# Antibody variants against a Turicimonas RelE/StbE toxin

The target is a type II toxin-antitoxin system mRNA interferase toxin of the RelE/StbE family, from Turicimonas.

Target sequence: MLNLEITNSFKKDLKTCRRRNLDIQKLDYVFQKLLQEEDVSLFKDHALIGNWINHRELHIQSDWLLIYIKTSESIIAVRTGSHADLFETQHH

Starting antibody Fv, with heavy and light chains each numbered sequentially: VH: QVQLVQSGAEVKKPGSSVKVSCKASGYTFTEFLISWVRQAPGQGLEYLGIIGPRGGLTYYNEKFKGRVTITADKSTSTAYMELSSLRSEDTAVYYCARTEPIVLGDEEVPDVWGQGTMVTVSS VL: DVVMTQSPLSLPVTLGQPASISCRSSQSVNKNSLPVQFYWFQQRPGQSPRRLIYKISNRDSGVPDRFSGSGSGTDFTLKISRVEAEDVGVYYCMQRFLWQYTFGQGTKLEIK

The predicted pose of the binder on its target:
Amino acid sequence: MLNLEITNSFKKDLKTCRRRNLDIQKLDYVFQKLLQEEDVSLFKDHALIGNWINHRELHIQSDWLLIYIKTSESIIAVRTGSHADLFETQHH
Amino acid sequence: QVQLVQSGAEVKKPGSSVKVSCKASGYTFTEFLISWVRQAPGQGLEYLGIIGPRGGLTYYNEKFKGRVTITADKSTSTAYMELSSLRSEDTAVYYCARTEPIVLGDEEVPDVWGQGTMVTVSS
Amino acid sequence: DVVMTQSPLSLPVTLGQPASISCRSSQSVNKNSLPVQFYWFQQRPGQSPRRLIYKISNRDSGVPDRFSGSGSGTDFTLKISRVEAEDVGVYYCMQRFLWQYTFGQGTKLEIK
Repeated sequence: MLNLEITNSFKKDLKTCRRRNLDIQKLDYVFQKLLQEEDVSLFKDHALIGNWINHRELHIQSDWLLIYIKTSESIIAVRTGSHADLFETQHH
Repeated sequence: QVQLVQSGAEVKKPGSSVKVSCKASGYTFTEFLISWVRQAPGQGLEYLGIIGPRGGLTYYNEKFKGRVTITADKSTSTAYMELSSLRSEDTAVYYCARTEPIVLGDEEVPDVWGQGTMVTVSS
Repeated sequence: DVVMTQSPLSLPVTLGQPASISCRSSQSVNKNSLPVQFYWFQQRPGQSPRRLIYKISNRDSGVPDRFSGSGSGTDFTLKISRVEAEDVGVYYCMQRFLWQYTFGQGTKLEIK
């Protein structure tokens, strides 16, 4: 089972998801699949390119994304939220 | 005021199935997880599985995968656990319990368990 | 395949004396960055289980302060500073990893 690492930006995103009343039970489920290295293709999981090289994206549901990094030992949860939140705002 | 009320005791024959209900009240059913745990007479607690009632997503203990099915009915705020192909070693008290999604880590929500349902499997 | 091993399995205690229950996990609970998901439950005779401790050391509401939890990694302890008659029952440690739960075998606490 892989380790889970959570970034500070993910923690902020999670607060927004709660405020929007998104189904956090689905997020738990997605992490369980990722950490156990189970098939996540049902969530349209795919590699990102460009500024997001070495990151992956999946769809928890319509207009709710998880951006993460997979290493040999860990899943690093980087961002979560809508397309607008994740791709229309600048990152540091 | 928060309650989980389970269906009554059952006596079953080997090879049959049992379906135990767990009716929630006093809180928003879809905001919490419902887990199922059993306890054979004189034995410890054994986890069966869990459901997220909002989306109907489930996870099962591998020991019971293929025999256990957990469902939820949002319209009646009721979770169900069905165990098939019953054997005498399935004789136990079956509990439902409420918990929060773990990603949030809030755990300020009071711990709530059903009263238990005795299932006896005998010839 | 997490295994939780409790020690002792039977714990006779004189009323008013301290009690200590150990729980060892086959896998470290600190392996993940998630909030630590280690619990202690009490089951009094004839009753449903009751959560006493969450996140290793936090007492649930209504749990007396004579109960304390501690530990890290693979080794955890529940302590009762002064055992009372109402403390009779079976105590379970439990590790939760997302939607996967694993209980220890239980420790039966009795007044001798």

All structures and effects on binding are computational predictions, not measurements.

## The CDR-H1 edge and the light-chain loops

Once heavy Glu31Ala is in the sequence, predicted affinity is essentially unchanged. Both residues only graze target Gln25, so the acidic side chain appears to contribute little. The starting design remains the baseline, the best variant so far.

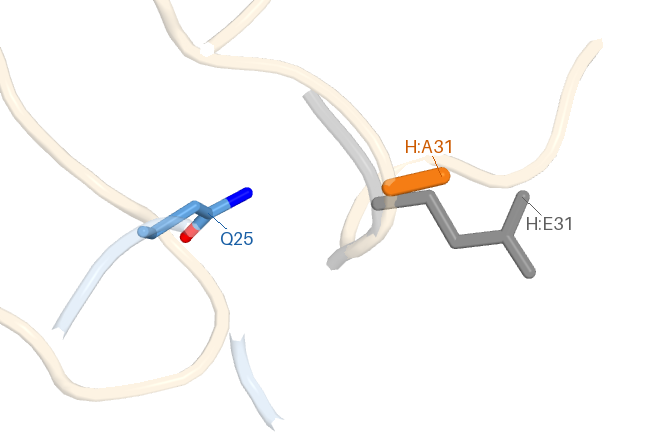
Heavy Glu31Ala beside target Gln25, with the old side chain gray, the new one orange and the target blue. Only one of the repeated predictions is pictured each time, with dashes for its possible hydrogen bonds; the text goes by what most predictions agree on, which may be fewer bonds.

With light Pro35Ala, the binder is predicted to rank above the baseline, and the swap is kept. Proline has no steady target contact, whereas alanine packs against target Leu4. Light Asn30 and Ser33 also gain contacts with target Asn3, suggesting that removing the rigid ring lets CDR-L1 settle along this strand.

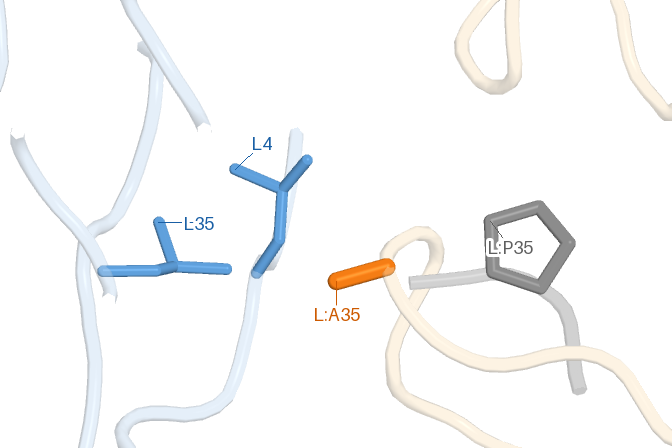
Light Pro35Ala near target Leu4 and Leu35, with the old binder laid onto the new pose.

Light Leu34Val/Leu98Ala appears strongly favorable to predicted binding, and both swaps enter the baseline. Light Val34 retains the backbone hydrogen bond with target Leu4 and the packing against Leu4 and Ile6. Light Ala98 keeps target Gln32 but gives up Phe31 and Leu35. Meanwhile, light Ala35 reaches target Leu35, and light Phe97 and Gln100 reach target Gln36. Less bulk may allow a closer fit, though neither swap is tested alone.

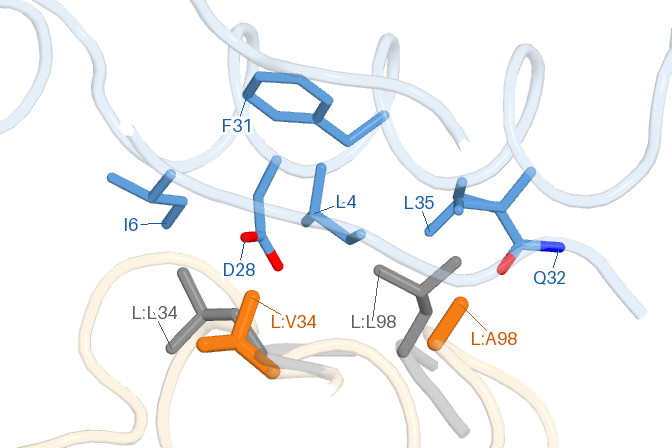
Light Leu34Val/Leu98Ala with target Leu4, Ile6, Phe31, Gln32 and Leu35.

## CDR-H2 and CDR-L3

Carrying heavy Tyr59Thr/light Phe97His, the binder is expected to bind like the baseline, which stays as it is. Threonine still rests on target Gln32. Histidine keeps the packing against target Met1 and Leu35 and adds hydrogen bonds to Gln36 and the Leu2 backbone. Light Gln100 loses its own bond to target Gln36, perhaps offsetting the gain.

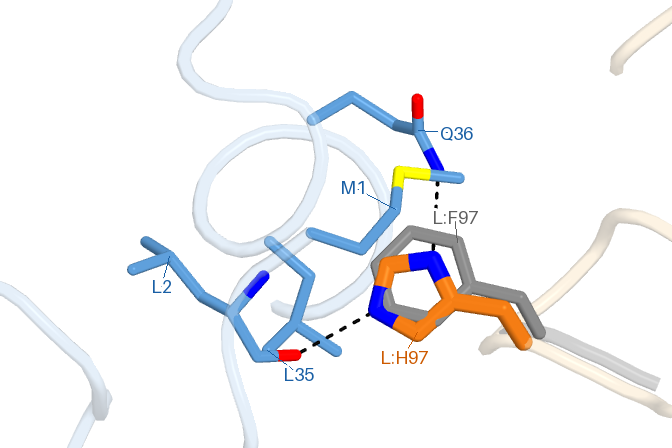
Light Phe97His among target Met1, Leu2, Leu35 and Gln36.

With heavy Arg54Tyr in place, the modelled binder underperforms the baseline. Arginine hydrogen-bonds to the target's Asn21 side chain and the backbones of Asn21 and Leu22. Of these bonds, tyrosine keeps only the one to the Asn21 backbone. A lone hydroxyl seems a poor substitute for a guanidinium group with several donors.

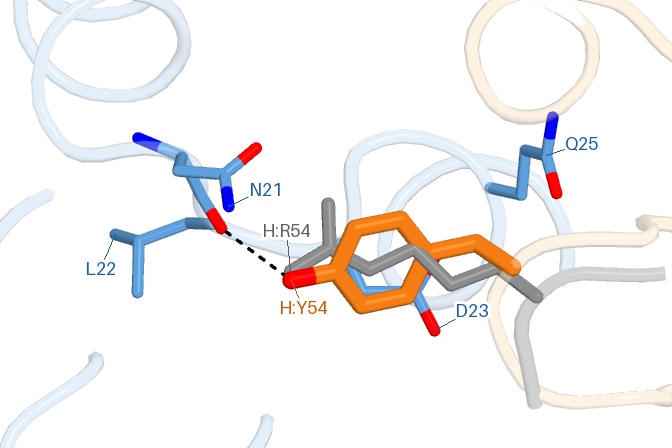
Heavy Arg54Tyr beside target Asn21, Leu22, Asp23 and Gln25.

Once heavy Pro53Gln/Arg54Tyr is introduced, predicted affinity is far lower. Glutamine hydrogen-bonds to target Gln25, which proline hardly reaches, but tyrosine now retains only packing against target Asp23. The drop exceeds that for tyrosine alone, suggesting that the proline helps hold CDR-H2 in shape.

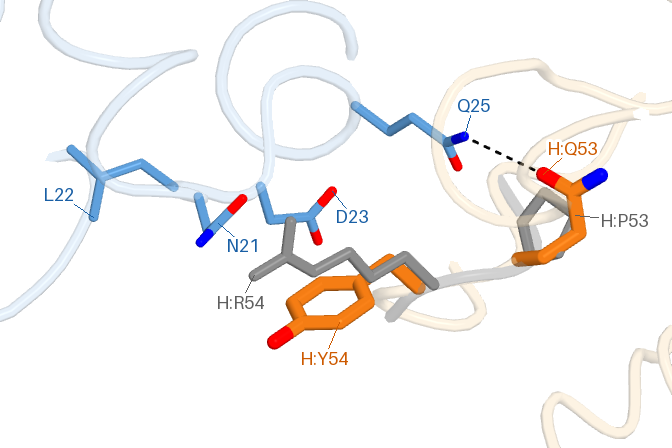
Heavy Pro53Gln/Arg54Tyr with target Asn21, Leu22, Asp23 and Gln25.

With heavy Arg54Lys, the design is predicted to rank below the baseline. Lysine preserves the charge and the hydrogen bonds to target Asn21, but loses the packing on that residue and the bond to the target's Leu22 backbone. Positive charge alone appears insufficient, and arginine stays.

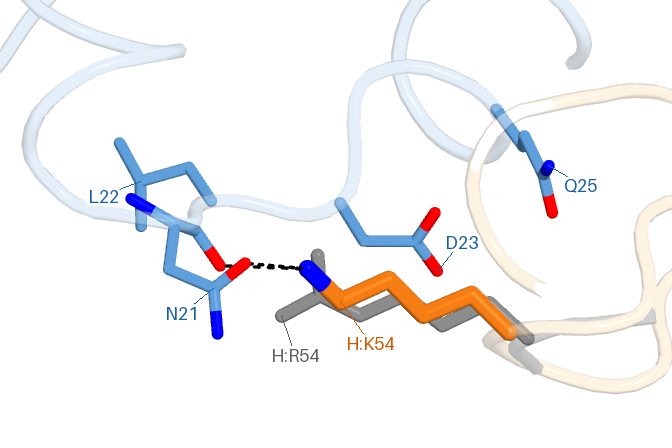
Heavy Arg54Lys facing target Asn21, Leu22, Asp23 and Gln25.

## The target's Gln25 helix and N-terminal strand

Heavy Leu33Val/light Val34Ala appears strongly unfavorable to modelled binding. The smaller residues keep their contacts, heavy Val33 with target Gln25 and light Ala34 with target Leu4 and Ile6. However, light Trp99 loses its hydrogen bond to target Asp28 and its packing on Gln32. The cost may be indirect and cannot be assigned to either swap.

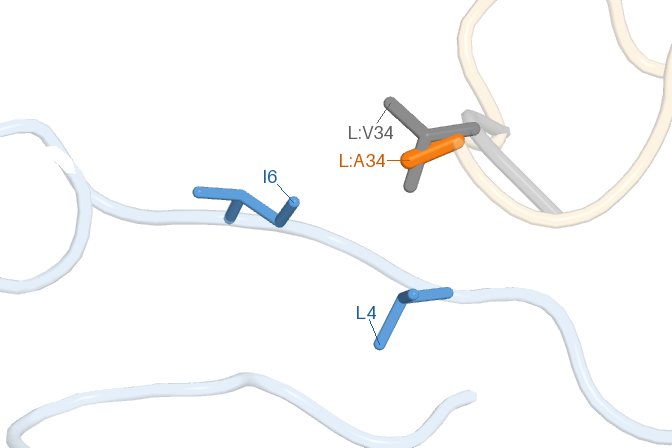
Light Val34Ala beside target Leu4 and Ile6.

Carrying heavy Leu33Met/Tyr59Phe, the design is predicted to bind much like the baseline and is not kept. Methionine takes over the packing against target Gln25, and phenylalanine that against target Gln32, although light Gln100 loses its bond to target Gln36. Similar bulk seems sufficient, and the tyrosine hydroxyl looks dispensable.

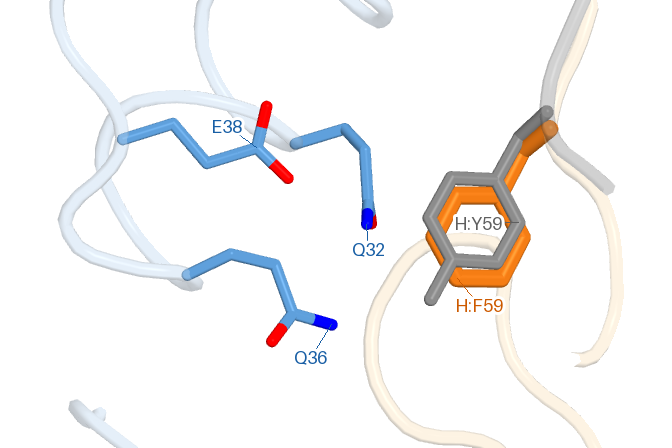
Heavy Tyr59Phe near target Gln32, Gln36 and Glu38.

With light Asn30Leu/Val34Leu in place, the binder matches the baseline in predicted affinity, and the pair is set aside. Packing on target Asn3, Leu4 and Ile6 persists, but these binder positions lose their hydrogen bonds to Asn3 and the Leu4 backbone. New contacts between heavy Tyr59 and target Gln36 may compensate.

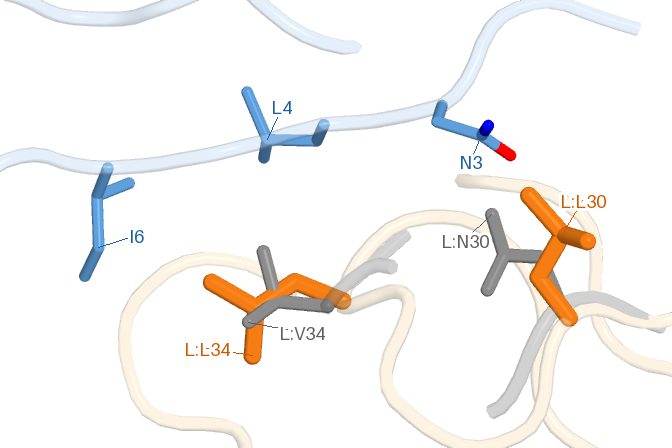
Light Asn30Leu/Val34Leu along target Asn3, Leu4 and Ile6.

## Heavy-chain loops around target Gln25

Once heavy Arg54Gly/Pro101Glu is present, computed affinity is lower. Glycine gives up arginine's contacts with target Asn21, Leu22 and Asp23. Glutamate keeps proline's packing on target Asp28 and adds a hydrogen bond to Gln25, but places one acid near another. The salt bridge from heavy Glu107 to target Arg18 also disappears. Either swap could contribute to the decline.

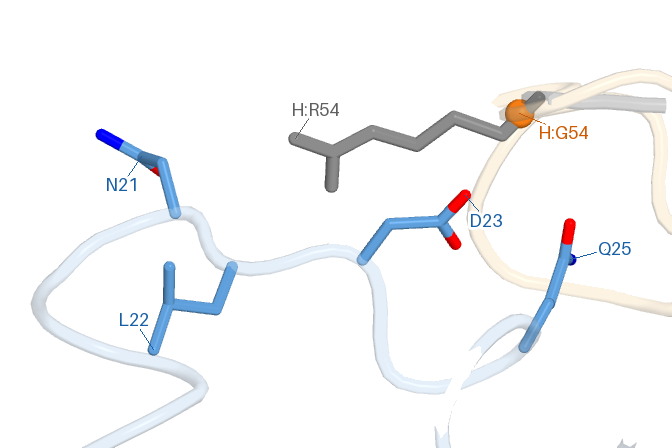
Heavy Arg54Gly with target Asn21, Leu22, Asp23 and Gln25.

With heavy Gly52Leu, the binder is expected to rank far below the baseline. Leucine packs against target Gln25, which glycine only brushes, but heavy Arg54 loses contacts with target Asn21 and heavy Leu57 leaves target Lys26. The added bulk probably displaces CDR-H2.

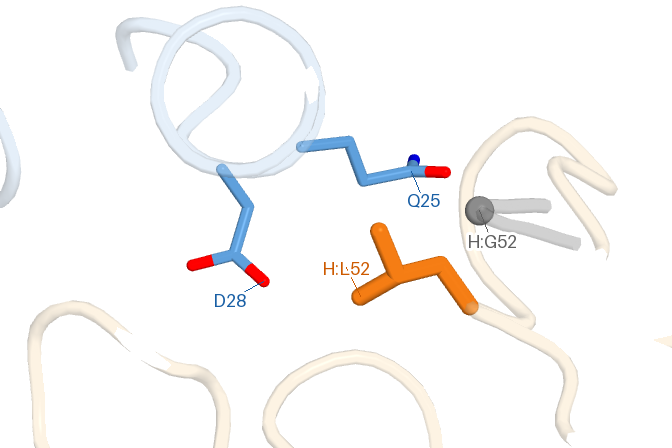
Heavy Gly52Leu near target Gln25 and Asp28.

Heavy Leu33Gly seems highly unfavorable to predicted binding, so the baseline again stands. Its packing against target Gln25 all but vanishes. Heavy Arg54 also loses bonds to target Leu22 and Gln25, and heavy Pro101 leaves target Asp28. The leucine may therefore support the neighboring loops as well.

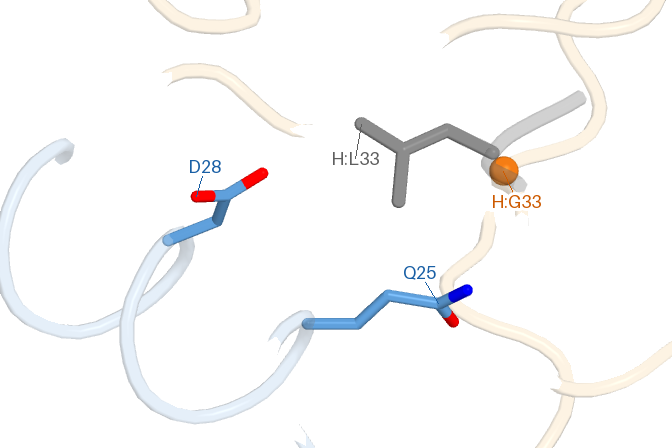
Heavy Leu33Gly beside target Gln25 and Asp28.

## CDR-H3, CDR-H2 and CDR-L1

Carrying heavy Pro101Met/light Val34Leu, the design is predicted to bind better and becomes the baseline. Proline packs only on target Asp28, whereas the longer, flexible methionine also covers Ile24 and Gln25. Heavy Ile102 gains target Phe31, and light Ala98 gains target Leu35. Light Leu34, the starting residue, makes the same contacts as valine. This points toward methionine as the source of the gain, although no design isolates it.

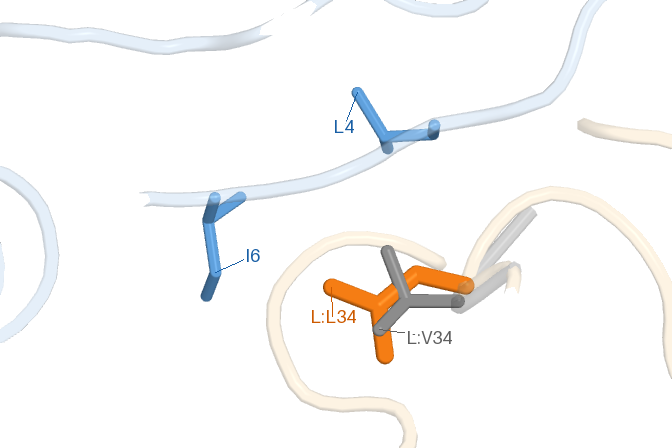
Light Val34Leu against target Leu4 and Ile6.

With heavy Gly55Pro in place, the modelled binder matches this baseline, and glycine stays. Proline packs against target Asp23, Gln25 and Lys26, where glycine makes almost no contact. The contacts do not explain why this brings no benefit.

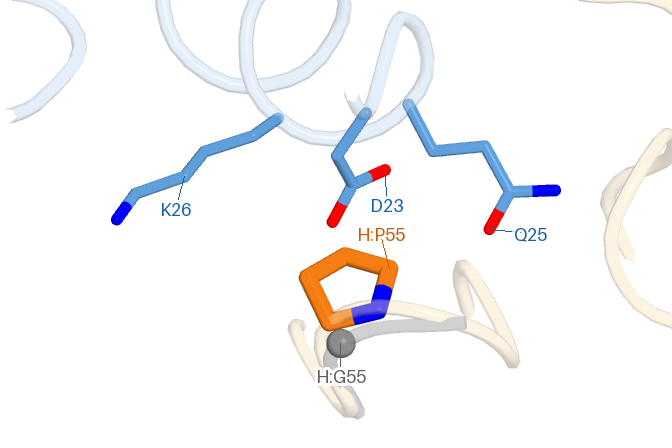
Heavy Gly55Pro beside target Asp23, Gln25 and Lys26.

Once light Ser33Thr is in the sequence, expected affinity is about the same, and serine stays. Threonine still packs on target Asn3 but loses the hydrogen bond to the Leu4 backbone, and light Asn30 and Leu34 lose their bonds to this strand too. New packing by light Val36 and Gln95 on target Met1 may balance these losses.

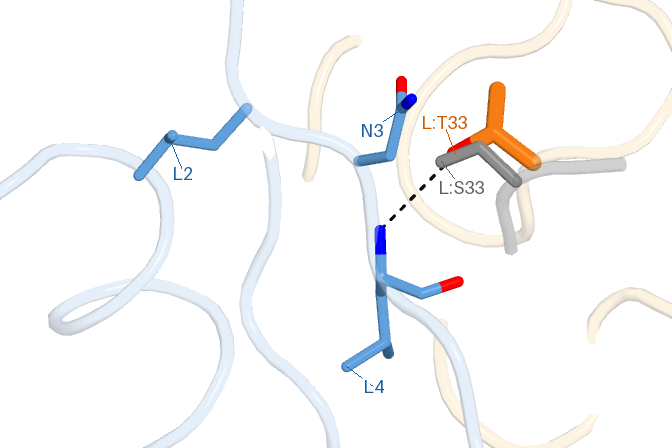
Light Ser33Thr along target Leu2, Asn3 and Leu4.

## The whole interface

The best design differs from the start by heavy Pro101Met and light Pro35Ala/Leu98Ala. It is predicted to bind far better, and its interface is modelled with confidence.

Final sequence: VH: QVQLVQSGAEVKKPGSSVKVSCKASGYTFTEFLISWVRQAPGQGLEYLGIIGPRGGLTYYNEKFKGRVTITADKSTSTAYMELSSLRSEDTAVYYCARTEMIVLGDEEVPDVWGQGTMVTVSS VL: DVVMTQSPLSLPVTLGQPASISCRSSQSVNKNSLAVQFYWFQQRPGQSPRRLIYKISNRDSGVPDRFSGSGSGTDFTLKISRVEAEDVGVYYCMQRFAWQYTFGQGTKLEIK

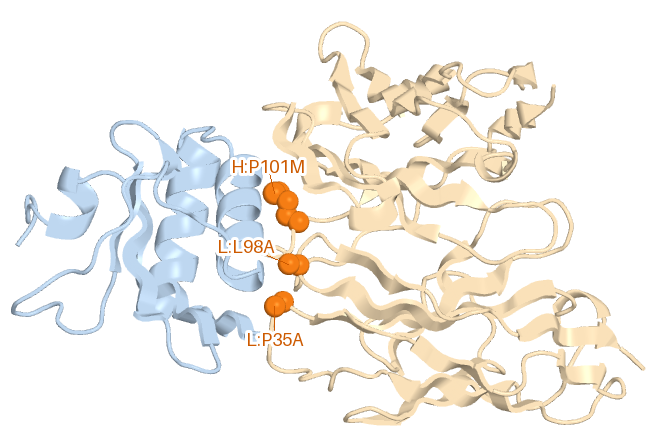
The final complex, with the target pale blue, the binder pale orange and side chains that differ from the start as orange spheres.

The predictions favor a binder that surrounds the target helix from Ile24 to Gln36 and holds the flanking loop and strand. On the heavy chain, they favor arginine at 54 for its bonds to target Asn21 and Leu22, and a long nonpolar residue such as leucine or methionine at 33 against target Gln25. They also favor heavy Gly52, Pro53 and probably Met101. Heavy Ile102, Val103 and light Trp99 bond to target Asp28, and heavy Glu107 pairs with target Arg18, though these positions are never varied.

On the light chain, the predictions favor alanine at 35 and probably at 98, with leucine or valine at 34 against target Leu4 and Ile6. Heavy positions 31, 55 and 59 and light positions 30, 33 and 97 appear tolerant of the swaps tried. The changes to avoid are adding bulk at heavy 52, removing the side chain at heavy 33, shrinking heavy 33 and light 34 together, and replacing heavy Arg54, even with lysine.